# Designing a minibinder against phytoene synthase

The target is phytoene synthase from Sphingomonadaceae.

Target sequence: MAESEGSEGVFSTDNPERALMTTYAPAARRTAFLSLLALDDVLAEVPRTTHEPALGQMRLVWWRDALIALDGAPAPAQPVLRAIEHSVLPPGISGAELGEIAEGWAVLVEAEALSLADMERYAQGRGAGLFVAAAKVLGGEADMPLAEAGKGWALADLSRNLSDRGDADRAATLARPLLNHALRRKWPVHLRALGAMAHLRRMDLAADWRKPIALGSPKRVARLGWHRISGR

Starting binder: MSEEAEEIAQNIAYTENDIRVLKELIRNPGPNSRGHRRAKREVLRRLERRLEELKDELADVRSGGSSSSSSSRSYRVRYS

A model of the two together, with the target as the first chain:
Amino acid sequence: MAESEGSEGVFSTDNPERALMTTYAPAARRTAFLSLLALDDVLAEVPRTTHEPALGQMRLVWWRDALIALDGAPAPAQPVLRAIEHSVLPPGISGAELGEIAEGWAVLVEAEALSLADMERYAQGRGAGLFVAAAKVLGGEADMPLAEAGKGWALADLSRNLSDRGDADRAATLARPLLNHALRRKWPVHLRALGAMAHLRRMDLAADWRKPIALGSPKRVARLGWHRISGR
Amino acid sequence: MSEEAEEIAQNIAYTENDIRVLKELIRNPGPNSRGHRRAKREVLRRLERRLEELKDELADVRSGGSSSSSSSRSYRVRYS
């Protein structure tokens, strides 16, 4: 029942699937998990809202440096940085580790054309970085392929959000084997929020790219429910 | 409004937003970026010049002049 910490807004979402799958996280660790998702959200806003590449790069450098600085100084008055300071650092995630996630996002604002190596660096920094950090705050990796699932998750998101269809198709092609392999495993209860994220992205790859994702559809809700129960 | 004028107006709005964001970044630099003030100001000057050019171009198109149609060649990675 304690999904949010009141009306702070930093954790709120209009995405009903995100609202549902975050309840899969153990209650005691849910705020830390939500804080990491909020970090990914604010980093995603940089390429979405910045049109000058030099500015996008400067904004992501700001985030990287602010995250790294948490290892040695109090968070500034920024809601996501404060949430990370309070909920993510104490379980043992360093600001330096989180700064690497920002470096993964920086690939998208530095490149004029995305090479396969660029997609790999993005997937490693954003996707693997987020999933590994999240698994740690959720209670440990439990020998799950977290980096692989995270990379597939990030590449699937990339394929839905890139305007260039060639790049989107290449990202999808990279994402499918990663998600298929990672989701062959039975996921432990404490990591099922992450497994749910990966399952939804695999479903996104199977959907018609021309249409918006039918958030909250019966098929998608059933998929989430089965994963909650079975770990598959 | 013609398609050309709408495109120029959109680029004006993008440039205005980038200028606003950059000014905020200059006011609130990160812990290790205090020494980068000169680079930020150089980018700001470039954006302000581009904004003036776009406004002039829009005015020309609206007065019935032919657009030089010179400058929207951005084939950047676009993430939405």
């Amino acid at each position: 029942m304690a999904e949010s910490e009141g009306s702070e807004g930093v954790f709120s979402t209009d995405n009903p699937e995100r609202a549902l799958m975050t309840t899969y996280a153990p209650a005691a660790r849910r705020t830390a998990f939500l804080s990491l998702l909020a970090l990914d959200d604010v980093l995603a806003e940089v390429p979405r809202t910045t049109h000058e590449p030099a500015l996008g790069q400067m904004r992501l450098v700001w985030w990287r440096d602010a995250l790294i600085a948490l290892d040695g100084a109090p968070a500034p008055a920024q809601p996501v940085l404060r949430a990370i300071e309070h909920s993510v650092l104490p379980p043992g995630i360093s600001g330096a580790e989180l700064g690497e996630i920002a470096e993964g996002w920086a690939v998208l604002v530095e490149a004029e054309a995305l090479s396969l190596a660029d997609m790999e660096r993005y997937a490693q920094g954003r996707g693997a970085g987020l999933f590994v950090a999240a698994a740690k705050v959720l209670g440990g990796e439990a020998d799950m392929p977290l980096a692989e699932a995270g990379k597939g998750w990030a590449l699937a998101d990339l394929s839905r959000n890139l305007s260039d269809r060639g790049d989107a198709d290449r990202a999808a092609t990279l994402a499918r084997p990663l998600l298929n392999h990672a989701l062959r495993r039975k996921w432990p209860v404490h990591l099922r929020a992450l497994g749910a994220m990966a399952h939804l992205r695999r479903m996104d790859l199977a959907a018609d790219w021309r249409k918006p994702i039918a958030l909250g559809s019966p098929k998608r809700v059933a998929r989430l429910g089965w994963h909650r129960i079975s770990g598959r | 409004m013609s398609e050309e004028a709408e495109e120029i107006a959109q680029n004006i709005a993008y440039t205005e937003n980038d200028i606003r964001v950059l000014k905020e970044l200059i006011r609130n630099p990160g812990p290790n970026s205090r020494g980068h003030r000169r680079a930020k100001r150089e980018v700001l000057r470039r954006l302000e010049r581009r904004l003036e050019e776009l406004k002039d171009e829009l005015a020309d198109v609206r007065s019935g002049g032919s657009s030089s149609s010179s400058s929207s060649r951005s084939y950047r990675v676009r993430y939405s």

Every structure and every effect on binding here is computed by a model, not measured.

## 1. L47E and Y75M

Binder L47, in helix 2, rests against target E52, while binder loop residue Y75 only grazes target E112. What happens with L47E and Y75M?

The mutant underperforms in silico, so the starting design remains the incumbent. M75 still grazes E112, and E47 still contacts E52. Two negative charges now sit together, and their repulsion is the likely cost.

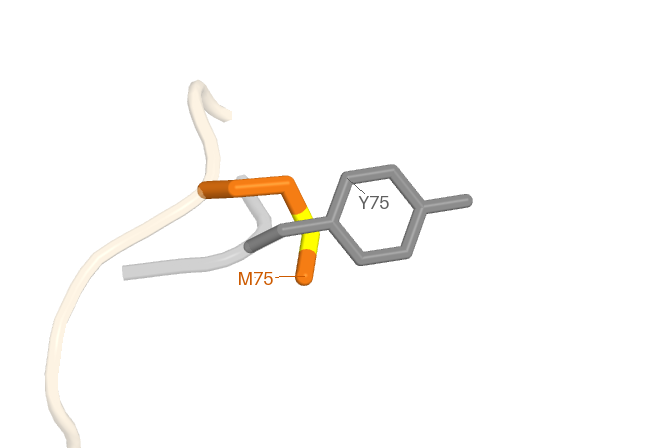
Binder Y75M, with the old side chain gray and the new one orange; target residues, blue in these close-ups, are too distant to appear here. The close-ups each come from a single predicted structure, whose polar contacts are dashed; the description keeps to bonds found in a majority of the models.

## 2. L25I, P31Y and S80K

In binder helix 1, L25 lies against target M58 and W62. In the binder's loops, P31 meets target D65, A66 and A69, and S80 hydrogen-bonds to target R48 and N161. How do L25I, P31Y and S80K fare?

They are predicted to impair binding severely, and the model cannot place the mutant reliably. Tyrosine may be too bulky for the proline's site, but any of the three mutations could be responsible.

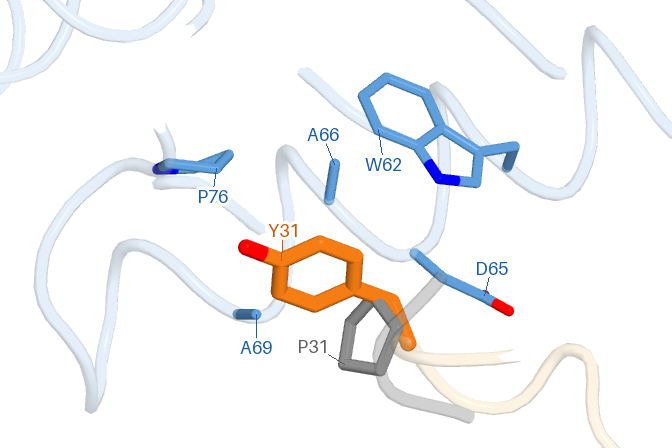
Binder P31Y beside target W62, D65, A66 and A69.

## 3. R46L and L47I

Two neighbours in binder helix 2 engage target E52: R46 forms a salt bridge, and L47 leans against it. What follows from R46L with L47I?

This pair underperforms the incumbent by a wide margin in silico, with no dependable bound structure. Leucine cannot pair with a carboxylate, so losing the salt bridge is a plausible cause, though L47I may contribute.

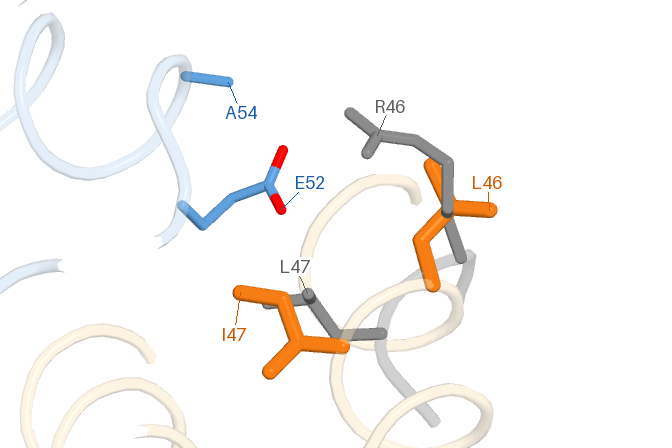
Binder R46L and L47I near target E52 and A54.

## 4. L22Q, Y75I and Y79F

Binder L22, in helix 1, contacts target L55, and binder Y75 brushes target E112. In the binder's tail, Y79 nestles among target P47, R48, W105, L108, L158 and N161 and hydrogen-bonds to D157. What do L22Q, Y75I and Y79F do?

Together they are predicted to impair binding greatly, leaving the binder's placement uncertain. Phenylalanine lacks the hydroxyl for bonding to D157, and glutamine makes a nonpolar contact polar. Either could matter.

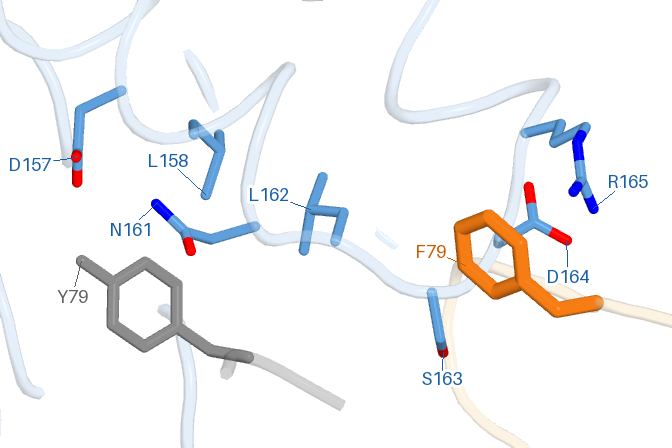
Binder Y79F with target D157, L158, N161 and their neighbours.

## 5. Y14F and L25Q

Along binder helix 1, Y14 sits against target H51, and L25 against target M58 and W62. Where do Y14F and L25Q take the design?

In silico, the mutant underperforms badly and yields no trustworthy complex. A polar amide probably suits methionine and tryptophan less well than leucine does, although the effect of Y14F cannot be separated out.

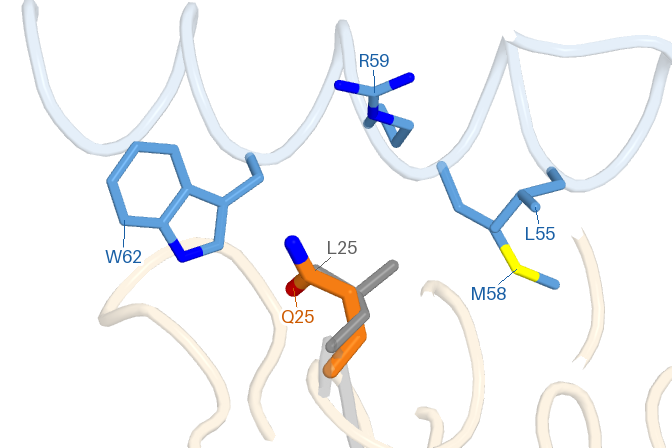
Binder L25Q among target L55, M58, R59 and W62.

## 6. L25R and P29A

Binder L25 covers target M58 and W62, while P29, in the following binder loop, only skims W62. What about L25R with P29A?

These mutations are predicted to impair binding sharply. No reliable structure shows why, but placing a charged group against a largely nonpolar patch may be costly.

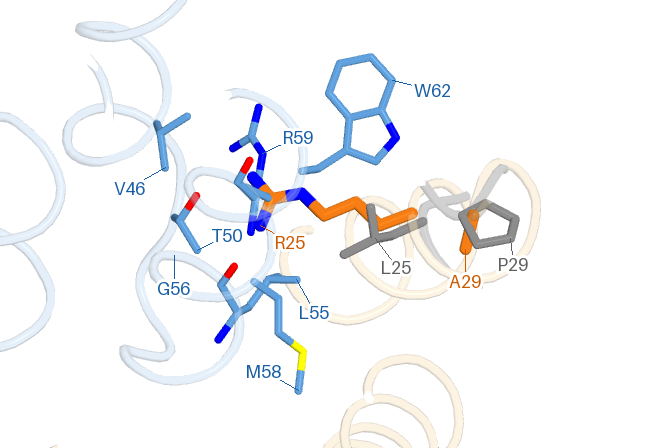
Binder L25R and P29A near target L55, M58, R59 and W62.

## 7. Y14L and P29W

Binder Y14 contacts target H51, and binder P29 has only a glancing contact with target W62. How does the interface respond to Y14L and P29W?

The mutant heavily underperforms in silico, and its binding mode is unresolved. Position 14 may need a ring against the histidine, or replacing proline may reshape the loop.

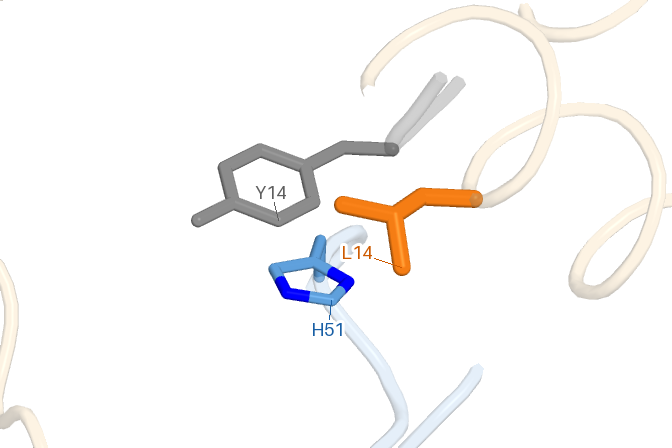
Binder Y14L beside target H51.

## 8. L22W and A39M

Binder L22 touches target L55, and A39, in binder helix 2, scarcely reaches target M58. What comes of enlarging both, with L22W and A39M?

The pair is predicted to impair binding substantially, and the model finds no convincing arrangement. The larger side chains may crowd the interface or disturb the packing of the binder's own helices.

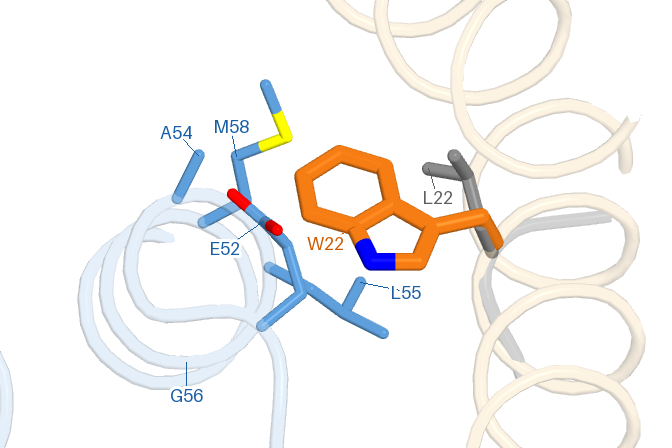
Binder L22W near target E52, A54, L55 and M58.

## 9. D18E, V21I and R46H

In binder helix 1, D18 hydrogen-bonds to the backbone of target H51 and E52 and touches L55, while V21 meets target L55 and R59. Binder R46 pairs with target E52. What is the effect of D18E, V21I and R46H?

The mutant underperforms markedly in silico, without a credible complex, and the starting design is still the incumbent. Glutamate's extra carbon could misalign the hydrogen bonds, and histidine, shorter and mostly neutral, probably cannot replace arginine's salt bridge.

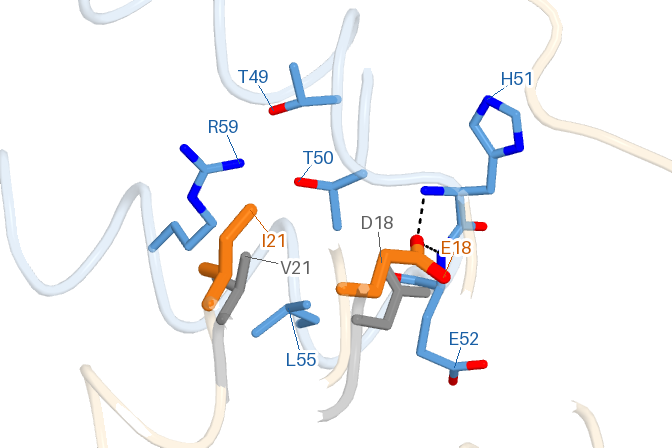
Binder D18E and V21I with target H51, E52, L55 and R59.

## 10. Y14W and K40Q

Binder Y14 lies against target H51, and K40, in binder helix 2, against target M58. How do Y14W and K40Q compare with the incumbent?

This mutant outperforms it in silico, and both mutations carry forward. W14 keeps the contact with H51 and adds a hydrogen bond to it, while Q40 still touches M58. Tryptophan offers a broad ring and an NH donor, which may explain the gain, though K40Q could share the credit.

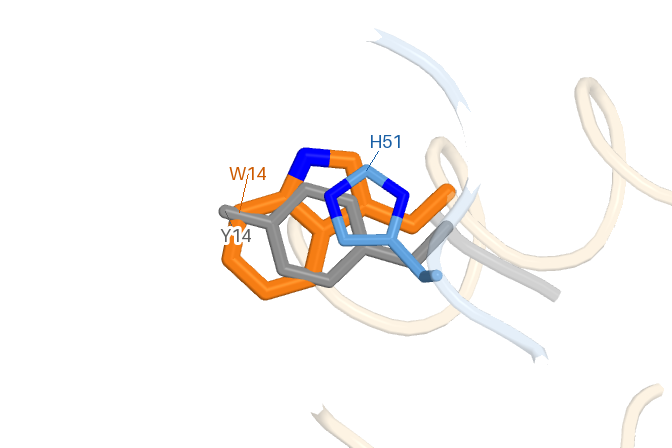
Binder Y14W beside target H51.

## 11. L25M and Y79M

Binder L25 contacts target M58 and W62, while binder Y79 occupies the site around target W105 and bonds to D157. What if methionine replaces both, as L25M and Y79M?

The change is predicted to impair binding, so the incumbent stays. M25 keeps M58 but trades W62 for target R59. M79 retains target R48, W105 and N161 but loses P47, L108, L158 and the D157 bond. Binder R78 and S80 also lose backbone hydrogen bonds to the target, suggesting that tyrosine helps hold the tail in place.

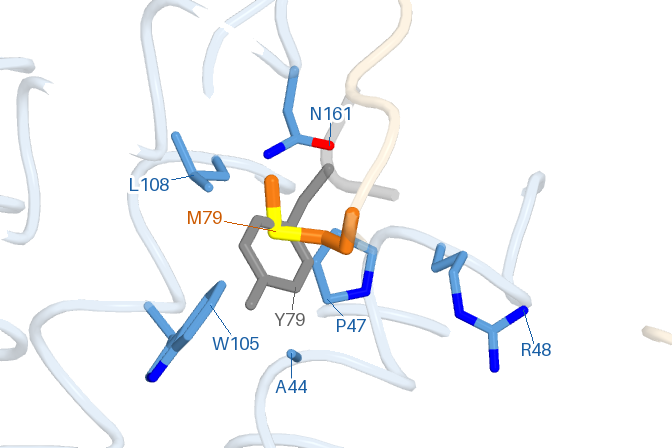
Binder Y79M among target P47, R48, W105, L108 and N161.

## 12. V21W, H36R and S80Q

Binder V21 touches target L55 and R59, and H36, in binder helix 2, just reaches target V61. The backbone of binder S80 bonds to target R48 and N161. What do V21W, H36R and S80Q bring?

They are predicted to improve binding, and the mutant becomes the incumbent. W21 contacts only R59, Q80 preserves the backbone bonds, and R36 settles against V61 and forms a salt bridge with target D65. That bridge may outweigh R36's proximity to positively charged target R64.

The tail's contacts change too, so the cause is uncertain. Binder Y75 meets target H51, binder R78 bonds to the backbone of target L108, and binder V77 exchanges contact with target L114 for a backbone bond to target S163.

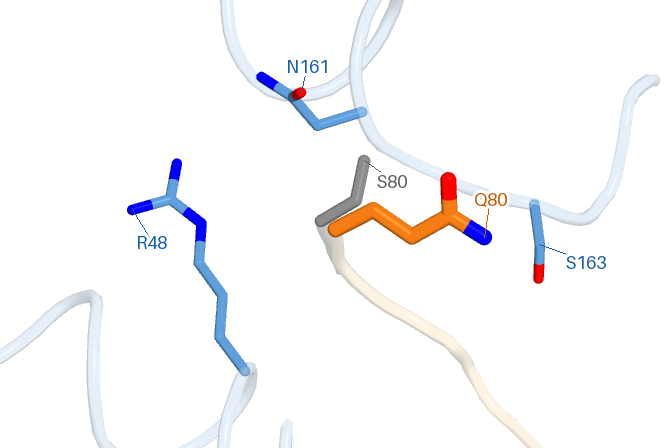
Binder S80Q with target R48, N161 and S163.

## 13. N32V, R46V and R78Q

Binder loop residue N32 grazes target D65, and binder R46 pairs with target E52. Binder R78 touches target L114 and L162 and bonds to the backbone of L108, A111, E112 and S163. How do N32V, R46V and R78Q turn out?

The mutant drastically underperforms the incumbent in silico and cannot be positioned with confidence. Valine removes the charge that pairs with E52, and glutamine has less reach and fewer hydrogen-bond donors than arginine. Both are plausible causes.

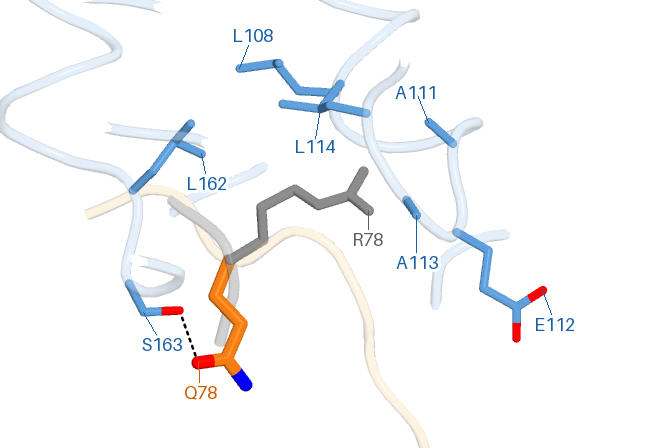
Binder R78Q near target L108, A111, E112, L114, L162 and S163.

## 14. W21S, L22A and Y75M

Binder W21, L22 and Y75 contact target R59, L55 and H51, respectively. What results from W21S, L22A and Y75M?

The mutant outperforms in silico and takes over as incumbent. Although smaller, S21 and A22 keep their partners, and M75 touches target P53 as well as H51. Binder V77 gains contact with target A111 and L114, and binder R36 is no longer close to target R64. However, the bonds from V77 to target S163 and from binder R78 to target L108 disappear.

Smaller side chains may let helix 1 settle more comfortably, but no mutation is tested alone. Y75M also appeared in the first mutant, which underperformed, so it guarantees no gain.

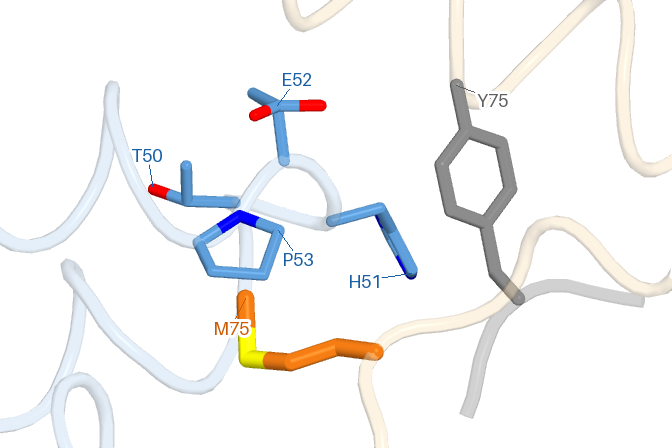
Binder Y75M beside target T50, H51, E52 and P53.

## 15. W14L, P29Q and R76D

Binder W14 contacts and hydrogen-bonds to target H51, binder P29 skims target W62, and R76, in the binder's tail, forms a salt bridge with target E112. What should we expect from W14L, P29Q and R76D?

These mutations are predicted to impair binding and are not kept. L14 touches H51 without the hydrogen bond, Q29 still skims W62, and D76 has no lasting target contact. Binder P31 loses target D65, A66 and A69, and binder R36 again nears target R64. These costs probably outweigh new contacts from binder L25 to target R59 and from binder V77 to target H51.

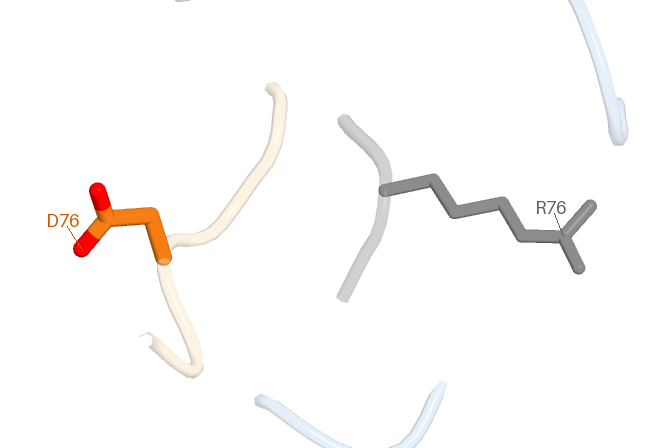
Binder R76D, with no target residue near enough to be drawn.

## What the target wants

The best design is mutant 14, which far outperforms the starting binder in silico and has a confidently predicted interface. Relative to the start, it carries Y14W, V21S, L22A, H36R, K40Q, Y75M and S80Q.

Final binder: MSEEAEEIAQNIAWTENDIRSAKELIRNPGPNSRGRRRAQREVLRRLERRLEELKDELADVRSGGSSSSSSSRSMRVRYQ

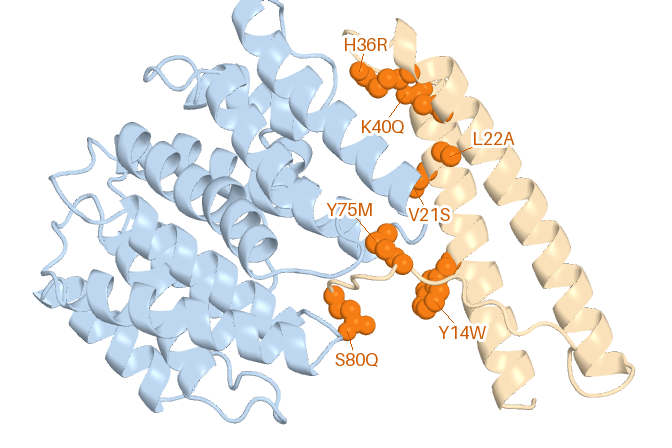
The whole final complex, with the target pale blue, the binder pale orange and side chains that differ from the start as orange spheres.

Every mutant combines mutations, so preferences at single positions are inferences. On binder helix 1, the predictions favor tryptophan at 14 for target H51, aspartate at 18 for the backbone of target H51 and E52, and leucine at 25 for target M58 and W62. Binder positions 21 and 22 can be small. Further along, they favor proline at 31 and arginines at 36 and 46, which pair with target D65 and E52, respectively.

In the binder's tail, the predictions favor arginines at 76 and 78 near target E112, and tyrosine at 79, whose ring fills the site by target W105 while its hydroxyl can reach D157. Binder positions 78 and 80 anchor the tail through backbone hydrogen bonds.

The predictions argue against an acid at binder position 47 or 76, a polar or charged residue at 25, added bulk at 22 or 31, and giving up R46 or Y79.